Nanobody design against a Bacillota cell surface protein

The target is a cell surface protein from Bacillota.

Target sequence: MKKRSIRTGNLFALLTPVLLICAENPIYAATTQTAGSATVSYHVDPAYQVTIPVDTSMRFNETETSYGNIVVEQAQIEDGKCIQVSLLSDLNLKNSNNSKAVIPYQILAQDEAGSRPFTSAQYTKAGEETPLTIAIKKEDWKKAAAGEYADTVTFTISYVDKSE

Starting nanobody, numbered sequentially along the chain rather than by an antibody scheme: QVQLVESGGGLVQAGGSLRLSCTASGRGFRILQMAWFRQAPGKEREFLATVIWIDGSTYYMDSVKGRFTISRDKGKNTVYLQMDSLKPEDTAVYYCTAIAPVEDPDQYWGQGTQVTVSS

This is the structural model for those sequences.
């Protein structure tokens, strides 16, 4: 329950509003105009996300297998910048018991003209992809000593200036 | 076509510093990226750091971040690895590599330089 006391007081004062008033349009002629500007600013940080291939095994007797795709999932990036994805490897599968026993291989990018060795690519938009293939020549496979073979491939994902 | 030659390796006491250099030479190539790897005895080769040639952007593995600095000199086609606060665990052969296409995309490797950190 709210309680409020109301005061009722009357002051009688005779005002001479008259006149004057017309001459008193100072409101319309605001003589103290102040102009100012304010900056509203907003910063958007670059954001990007790239998916790279995961661990892959080749089957016996296969000379090519899908490695997976490089996929640009997100690319909110500055003009004149790009996302560079590079692959660093000596491209040798190494025997786990004898690192001097190697099987040379390639990682190939697939495009409309066919396949090419992949080392790097630049991207600017979400949805861009580069399909990759692991390839081993049959003669190199046949020369290999028995054992387990593996290689670790390093991908680098960098936000850099576009190549001109 | 492209040759990479590392230099600057040697023996150093723990806590010391070394600067490695790697110079690319050849005909008709352009460097896109260079990197340093190392291989300790009985271990696999591991990536350490890389530099993108056009703008000098770098990336480091956590094991060396803050102790190692990669840099490049575009005019000399040379990448450097400044190694500070060296530990015995840093003992390895250090390799440089380059993505430096001539006609097709290609990657080149140096012969390596030995770094030995004594306790």
């Amino acid at each position: 329950m709210k309680k409020r006391s109301i005061r009722t007081g009357n002051l009688f004062a005779l005002l001479t509003p008259v006149l004057l008033i017309c001459a008193e349009n100072p409101i319309y002629a605001a003589t103290t105009q102040t102009a100012g500007s304010a900056t509203v600013s907003y910063h958007v940080d670059p954001a990007y996300q790239v998916t790279i291939p995961v661990d892959t095994s080749m089957r016996f007797n296969e000379t090519e297998t899908s490695y997976g795709n490089i996929v640009v999932e997100q690319a909110q990036i500055e003009d004149g910048k790009c996302i560079q994805v590079s692959l660093l490897s000596d491209l040798n599968l190494k025997n786990s018991n004898n690192s001097k026993a190697v099987i040379p291989y390639q990682i190939l990018a697939q495009d409309e003209a066919g396949s090419r060795p992949f080392t790097s690519a630049q991207y600017t938009k979400a949805g861009e992809e580069t399909p990759l293939t692991i390839a081993i020549k049959k003669e190199d496979w046949k020369k290999a000593a028995a054992g387990e073979y593996a290689d670790t491939v390093t991908f680098t994902i960098s936000y850099v200036d576009k190549s001109e | 076509q492209v040759q990479l030659v590392e230099s600057g390796g040697g023996l150093v006491q723990a806590g010391g510093s070394l600067r490695l250099s790697c110079t690319a030479s050849g005909r008709g190539f352009r460097i896109l990226q260079m990197a340093w790897f190392r291989q300790a005895p009985g271990k696999e080769r591991e990536f350490l750091a890389t530099v993108i040639w056009i703008d000098g952007s770098t990336y480091y593995m956590d094991s060396v971040k803050g102790r190692f600095t990669i840099s490049r000199d575009k005019g000399k086609n040379t990448v450097y690895l400044q190694m500070d606060s060296l530990k015995p665990e840093d003992t390895a052969v250090y390799y440089c590599t380059a993505i430096a296409p001539v006609e097709d995309p290609d990657q080149y490797w140096g012969q390596g330089t030995q770094v030995t950190v004594s306790s």

All structures and effects below came from a structural model and are plausible predictions that no experiment has checked.

The first variant made the change L32I in CDR1, where the nanobody's Leu32 only grazed target Gln84 and Ser120. It was predicted to strengthen binding and replaced the starting design as the reference. Ile32 touched the same residues just as lightly, so the contacts did not explain the gain.

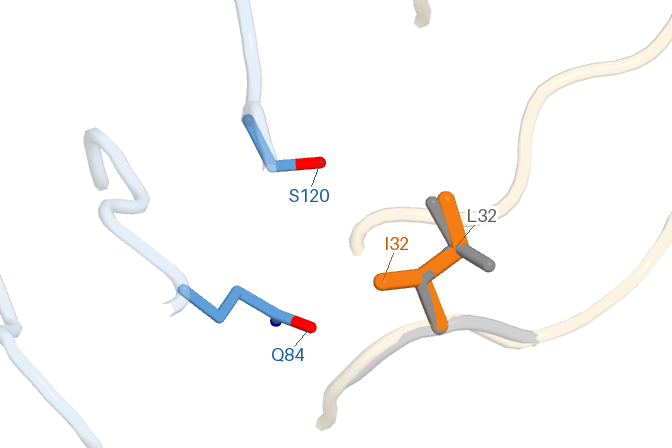
L32I near target Gln84 and Ser120, with the old binder laid onto the new pose, the old side chain gray, the new one orange and target residues blue. Only one of the repeated predictions is pictured each time, with dashes for its possible hydrogen bonds; a bond that most other predictions lack is treated as absent in the text.

D55P in CDR2 came next, together with D106L in CDR3. The nanobody's Asp55 had rested against target Val160 and Asp161, hydrogen bonding to the Asp161 backbone despite their like charges, while its Asp106 brushed target Thr119. The pair was predicted to weaken binding. Pro55 only skimmed target Tyr159 and Val160, and Leu106 stayed peripheral. The nanobody also shifted, losing its Pro105 contact with target Thr119 and its Trp109 hydrogen bond to the target Ser89 backbone. Proline cannot reproduce aspartate's side-chain hydrogen bond, which may have contributed.

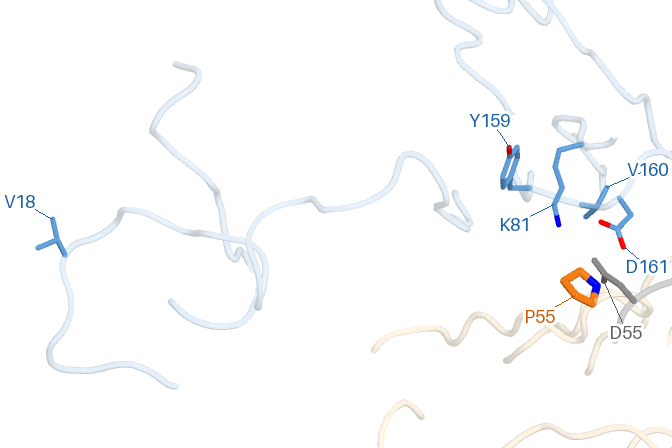
D55P with target Lys81, Tyr159, Val160 and Asp161.

Two CDR3 prolines were replaced by P101I and P105E. Pro101 had no lasting contact with the target, and Pro105 lay against target Thr119. Predicted binding strengthened, and both changes entered the reference. Ile101 remained out of contact, whereas Glu105 kept the packing and added hydrogen bonds to target Thr119 and Ser120, including the Ser120 backbone. A carboxylate suits such hydroxyl and backbone donors, making Glu105 the likelier contributor, although the changes were not tested separately.

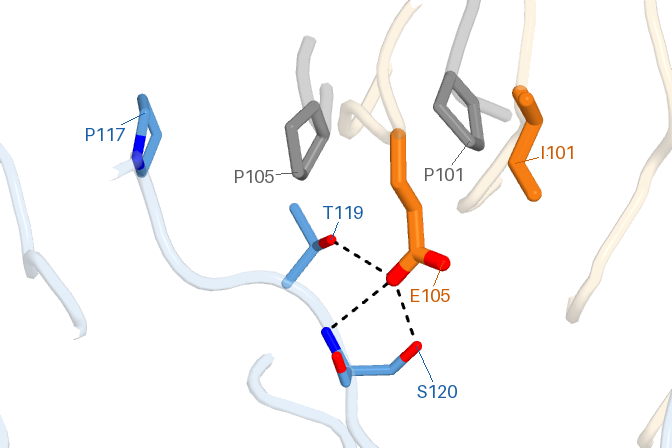
P105E and P101I with target Pro117, Thr119 and Ser120.

The following variant combined I32R with I99G. The nanobody's Ile32 sat at the fringe of target Gln84 and Ser120, and its Ile99, in CDR3, leaned on target Leu88 and Thr119. Binding was predicted to weaken sharply, and the model could not place the nanobody reliably. Glycine may have removed useful hydrophobic contact, or the long, charged arginine may have fitted poorly.

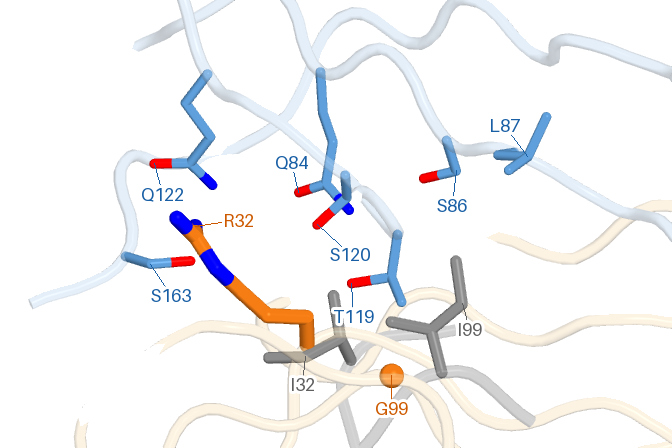
I32R and I99G with target Gln84, Ser86, Thr119 and Ser120.

In CDR2, I52E was paired with S57Y. Ile52 had packed against target Ser158 and Val160, while Ser57 lightly touched target Tyr159 and Val160. This variant was predicted to weaken binding greatly. Yet Glu52 kept the old contacts and hydrogen bonded to target Gln84 and Ser158, and Tyr57 reached Ser158 too. Extra contacts need not help: stripping water from a charge beside a valine may have cost more than the bonds returned, or the tyrosine may have been too bulky.

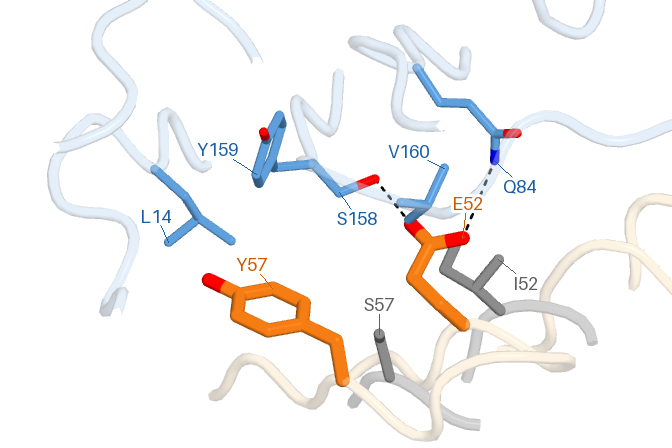
I52E and S57Y with target Gln84, Ser158, Tyr159 and Val160.

D55L and Y59S, both in CDR2, replaced the aspartate bonded to the target Asp161 backbone and a tyrosine with no persistent target contact. The prediction was for much weaker binding. Leu55 still met target Val160 but no longer engaged Asp161, and Ser59 stayed out of contact. Removing the like charge evidently did not rescue this pair; the lost hydrogen bond may have mattered, as may the loss of the tyrosine's bulk.

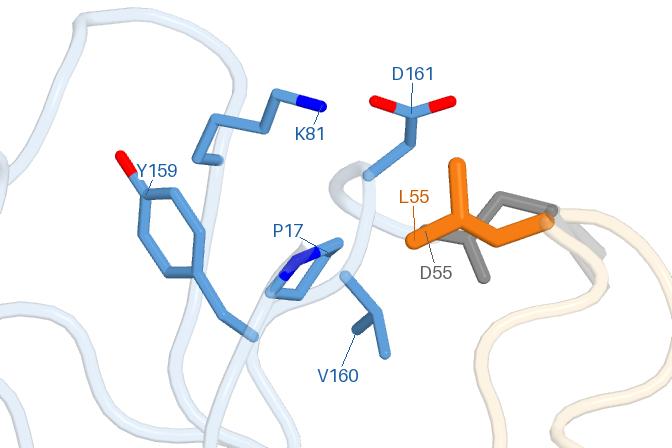
D55L with target Lys81, Tyr159, Val160 and Asp161.

Two conservative CDR2 changes followed, I54L and T58V. Ile54 lay against target Asp161, and Thr58 made no regular contact with the target. Predicted binding was essentially unchanged, so the reference stood. Leu54 took over the same contact and Val58 made none, suggesting that similar shapes were tolerated here.

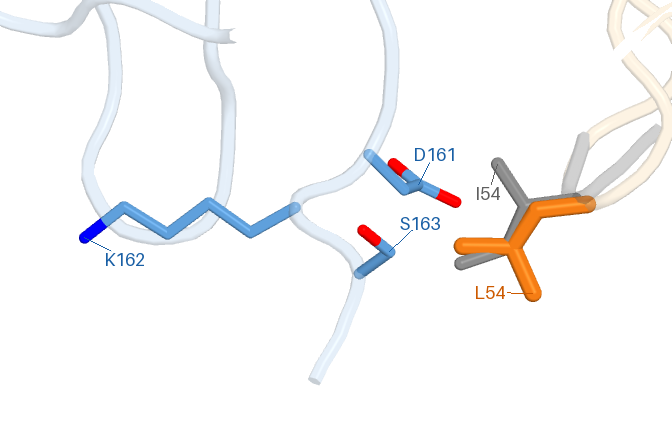
I54L with target Asp161, Lys162 and Ser163.

D106E lengthened the CDR3 side chain that brushed target Thr119. It was predicted to leave binding about the same and was not retained. Glu106 was as marginal as the aspartate, with the extra methylene finding no new partner.

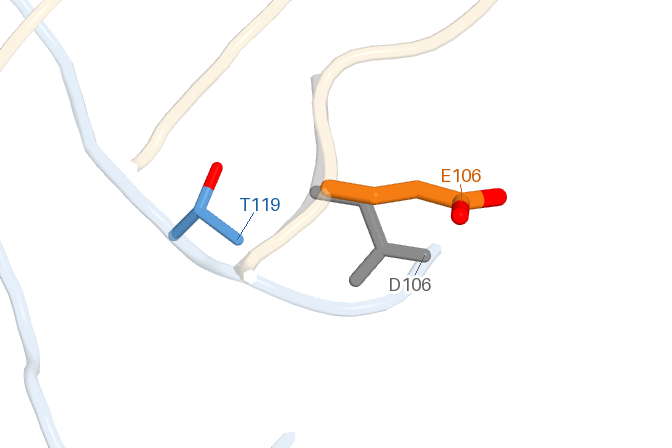
D106E beside target Thr119.

D106E was then tried with Y59I, altering the light contact with target Thr119 and the CDR2 tyrosine that had no steady partner. This combination was predicted to strengthen binding and became the reference. Ile59 settled against target Thr156, although the salt bridge between framework Arg45 and target Asp90 disappeared. Since D106E alone had been neutral, Y59I probably supplied the gain, its compact branched side chain suiting the threonine's methyl group on the target strand.

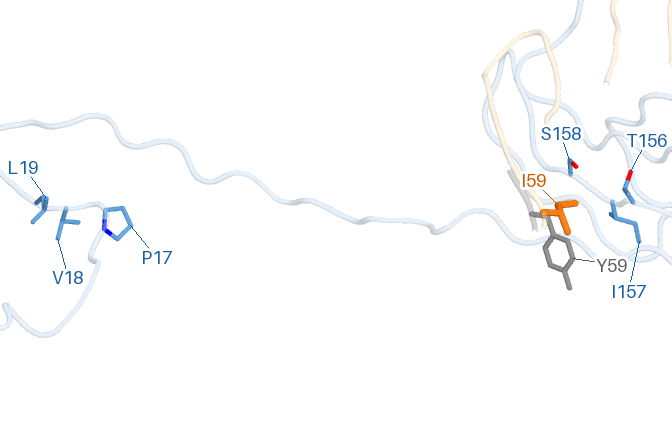
Y59I with target Thr156, Ile157 and Ser158.

D55P returned on its own, again replacing the nanobody's aspartate at target Val160 and Asp161. The model predicted that it would weaken binding. Pro55 retained contact with Val160 but lost the backbone hydrogen bond. The nanobody's Ile54 also came away from target Asp161, and its framework Phe47 from target Thr156. This single change suggested that Asp55 helped hold CDR2 in place, though proline's rigid backbone could have added to the cost.

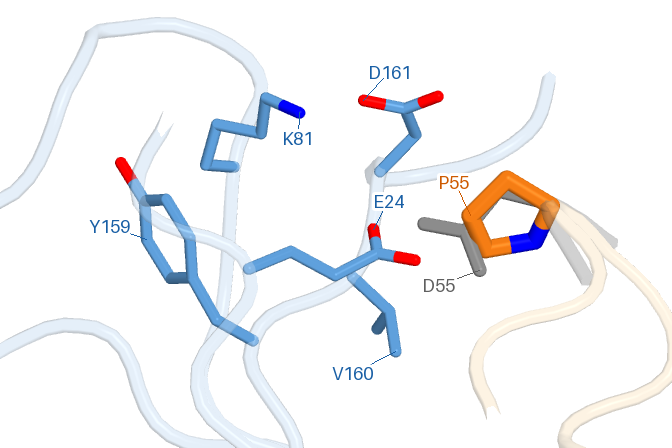
D55P with target Lys81, Tyr159, Val160 and Asp161.

E106T removed the charge from the CDR3 residue skimming target Thr119. Predicted binding hardly moved, and the reference kept Glu106. Thr106 made the same faint contact. With aspartate, glutamate and threonine behaving alike, the position appeared to contribute little.

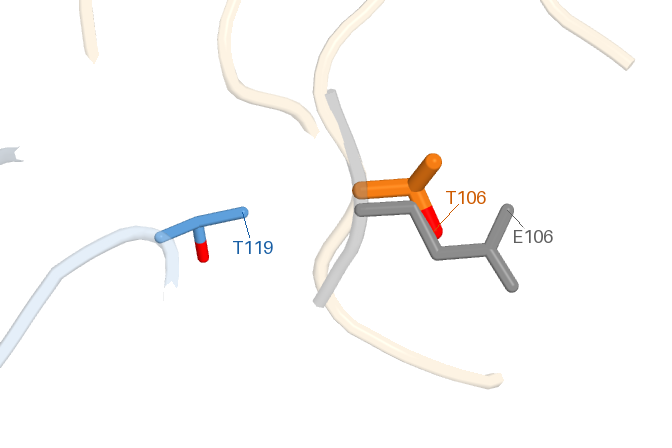
E106T beside target Thr119.

Q33S was combined with D55K. In CDR1, Gln33 had hydrogen bonded to target Gln84, Ser86 and Thr156, while Asp55 held the target Asp161 backbone. A large weakening of binding was predicted, and no dependable arrangement of the complex emerged. Serine was probably too short to span glutamine's partners, and lysine, although opposite in charge to Asp161, cannot accept a hydrogen bond through its side chain. Either change could have been responsible.

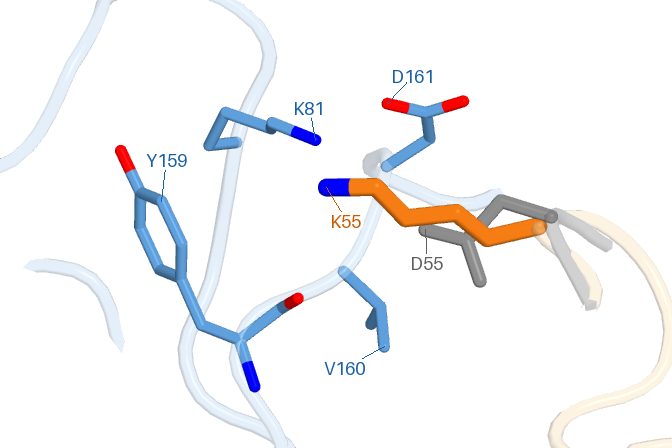
D55K with target Lys81, Val160 and Asp161, the variant laid onto the earlier design's pose.

T50I in CDR2 and T97Y in CDR3 enlarged two threonines, the first resting on target Thr156 and the second just reaching target Leu88. Together they were predicted to weaken binding severely. Both new side chains met Leu88, Tyr97 hydrogen bonded to the target Leu87 backbone, and framework Glu44 touched target Lys94. However, the nanobody's Gln33 lost its bond to target Thr156, its Ile52 left target Ser158, and its Ile99 left Leu88. Added bulk around the leucine seemed to displace better-fitting contacts.

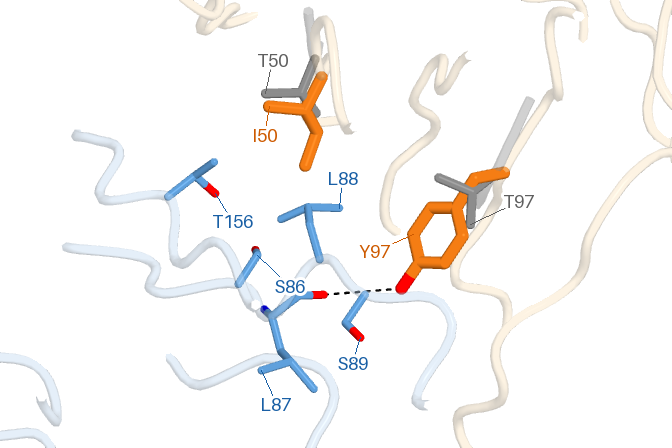
T50I and T97Y with target Ser86, Leu87, Leu88 and Thr156.

Q33Y alone put an aromatic ring in place of the glutamine linking target Gln84, Ser86 and Thr156. Predicted binding became far weaker, and the model found no trustworthy binding position. A flexible amide can both donate and accept hydrogen bonds among closely spaced polar groups; a large, rigid tyrosine probably could not fit the same space.

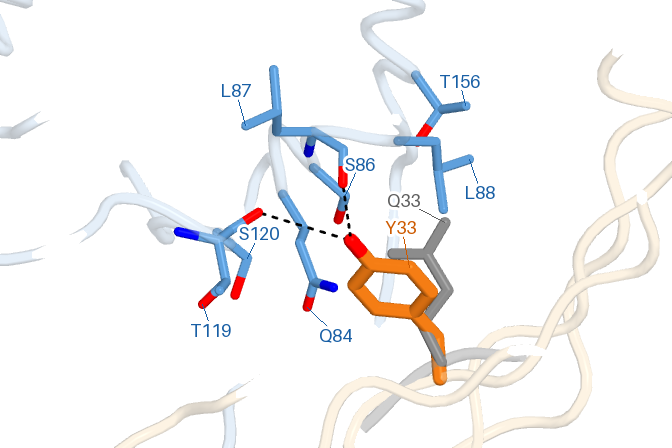
Q33Y with target Gln84, Ser86, Leu88 and Thr156.

I59T and T97S shrank the nanobody residues that packed against target Thr156 and grazed target Leu88, respectively. They were predicted to weaken binding. Thr59 lost Thr156 and only brushed target Ser158, while Ser97 kept its light contact. The nanobody's Arg45 regained its salt bridge to target Asp90, and its Gln107 bonded to the target Leu87 backbone, but these did not compensate. The result fitted a need for nonpolar packing at position 59, without excluding an effect of T97S.

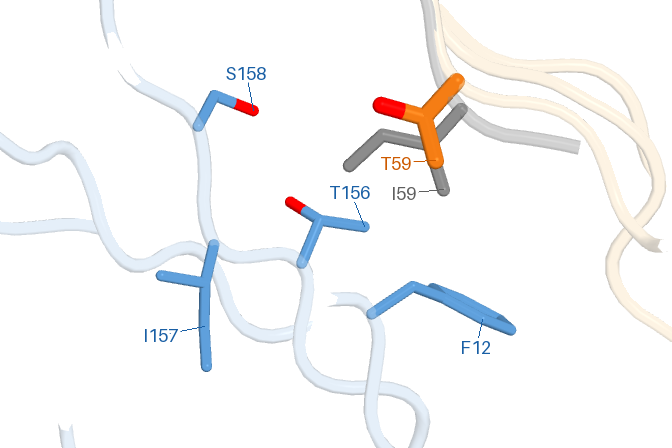
I59T with target Thr156, Ile157 and Ser158.

I54G was tested with E105P, which restored the original CDR3 proline. Ile54 had leaned on target Asp161, and Glu105 had hydrogen bonded to target Thr119 and Ser120. Weaker binding was predicted. Gly54 merely brushed target Glu164, and Pro105 made only a backbone hydrogen bond to Thr119. The nanobody's Ile99 gained contact with Ser120, but its Ile59 left target Thr156. Losses in both loops plausibly contributed.

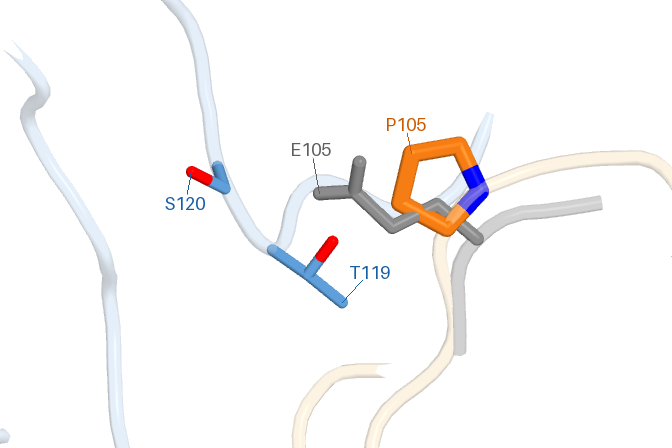
E105P with target Thr119 and Ser120.

Another variant joined E105P to Q33E, altering the nanobody's hydrogen bonding partners for target Thr119 and Ser120 and for target Gln84, Ser86 and Thr156. It was predicted to weaken binding. Glu33 kept glutamine's partners, but Pro105 hardly reached Thr119. New contacts from the nanobody's Ile52 to target Gln84, and a salt bridge from its Asp104 to target Arg116, were not enough. Losing the Glu105 bonds was a likely cause, though the new charge at position 33 may also have been costly.

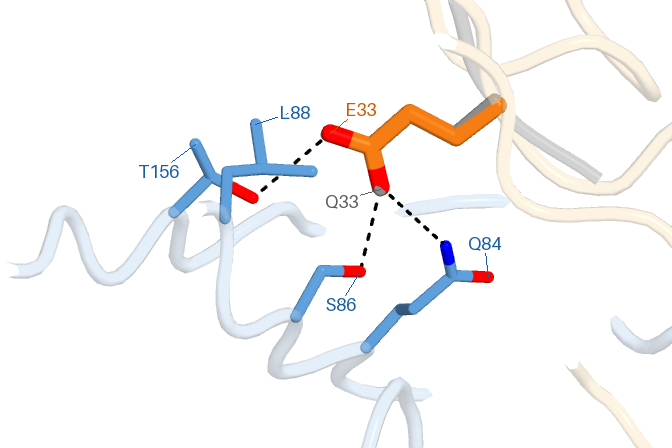
Q33E with target Gln84, Ser86, Leu88 and Thr156.

D55S put a small, neutral side chain where the nanobody's aspartate met target Val160 and Asp161. This change was predicted to weaken binding. Ser55 only grazed Val160, the backbone hydrogen bond vanished, and the nanobody's Ile54 again lost Asp161. Because serine imposes none of proline's rigidity, the aspartate's reach and hydrogen bond seemed to matter in themselves, outweighing any repulsion.

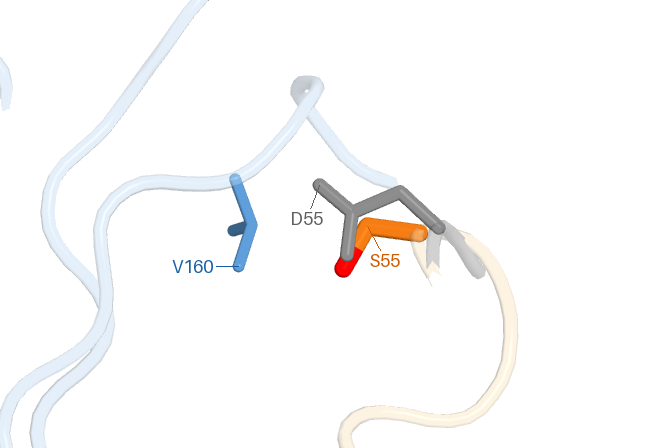
D55S beside target Val160, with the old binder laid onto the new pose.

The best design overall carried L32I, Y59I, P101I, P105E and D106E. It was predicted to bind much more strongly than the starting nanobody, with a confidently modelled interface.

Final sequence: QVQLVESGGGLVQAGGSLRLSCTASGRGFRIIQMAWFRQAPGKEREFLATVIWIDGSTIYMDSVKGRFTISRDKGKNTVYLQMDSLKPEDTAVYYCTAIAIVEDEEQYWGQGTQVTVSS

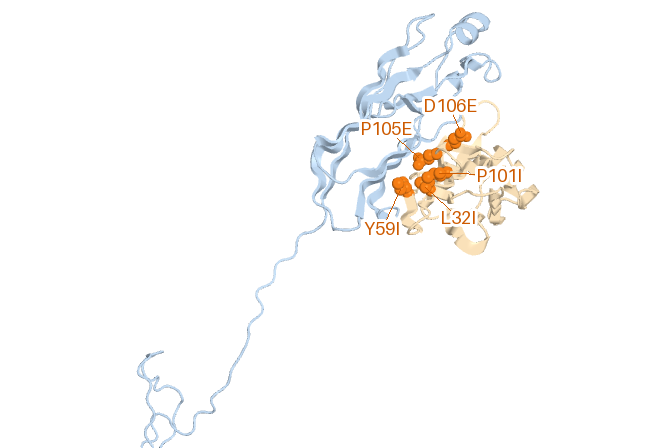
The whole final complex, with the target pale blue, the binder pale orange and side chains that differ from the start shown as orange spheres.

Against this target, the predictions favored well-placed polar groups among closely fitting nonpolar side chains. The nanobody's Gln33 linked target Gln84, Ser86 and Thr156, and its Glu105 bonded to target Thr119 and Ser120. Its Asp55 held the target Asp161 backbone, and every variant replacing it had weaker predicted binding, despite removing a like charge.

Around those bonds, the model favored isoleucine at nanobody position 59, joining Thr50 and Phe47 against target Thr156. The nanobody's Ile52 covered target Ser158 and Val160, and either isoleucine or leucine at position 54 met target Asp161. Its Phe37, Phe47, Ile99 and Gln107 surrounded target Leu88, while framework Trp109 engaged target Ser89 and Asp90, and Glu44 bonded to target Thr152. Isoleucine was preferred to leucine at nanobody position 32 for no evident reason, and position 106 was tolerant.

The predictions argued against an aromatic ring at nanobody position 33 and against giving up Asp55. Less certainly, because the changes came in pairs, they disfavored added bulk at positions 50, 57 and 97, charge at 32 or 52, glycine at 54 or 99, small polar residues at 59 and proline at 105. New hydrogen bonds and salt bridges did not rescue variants that gave up these established contacts.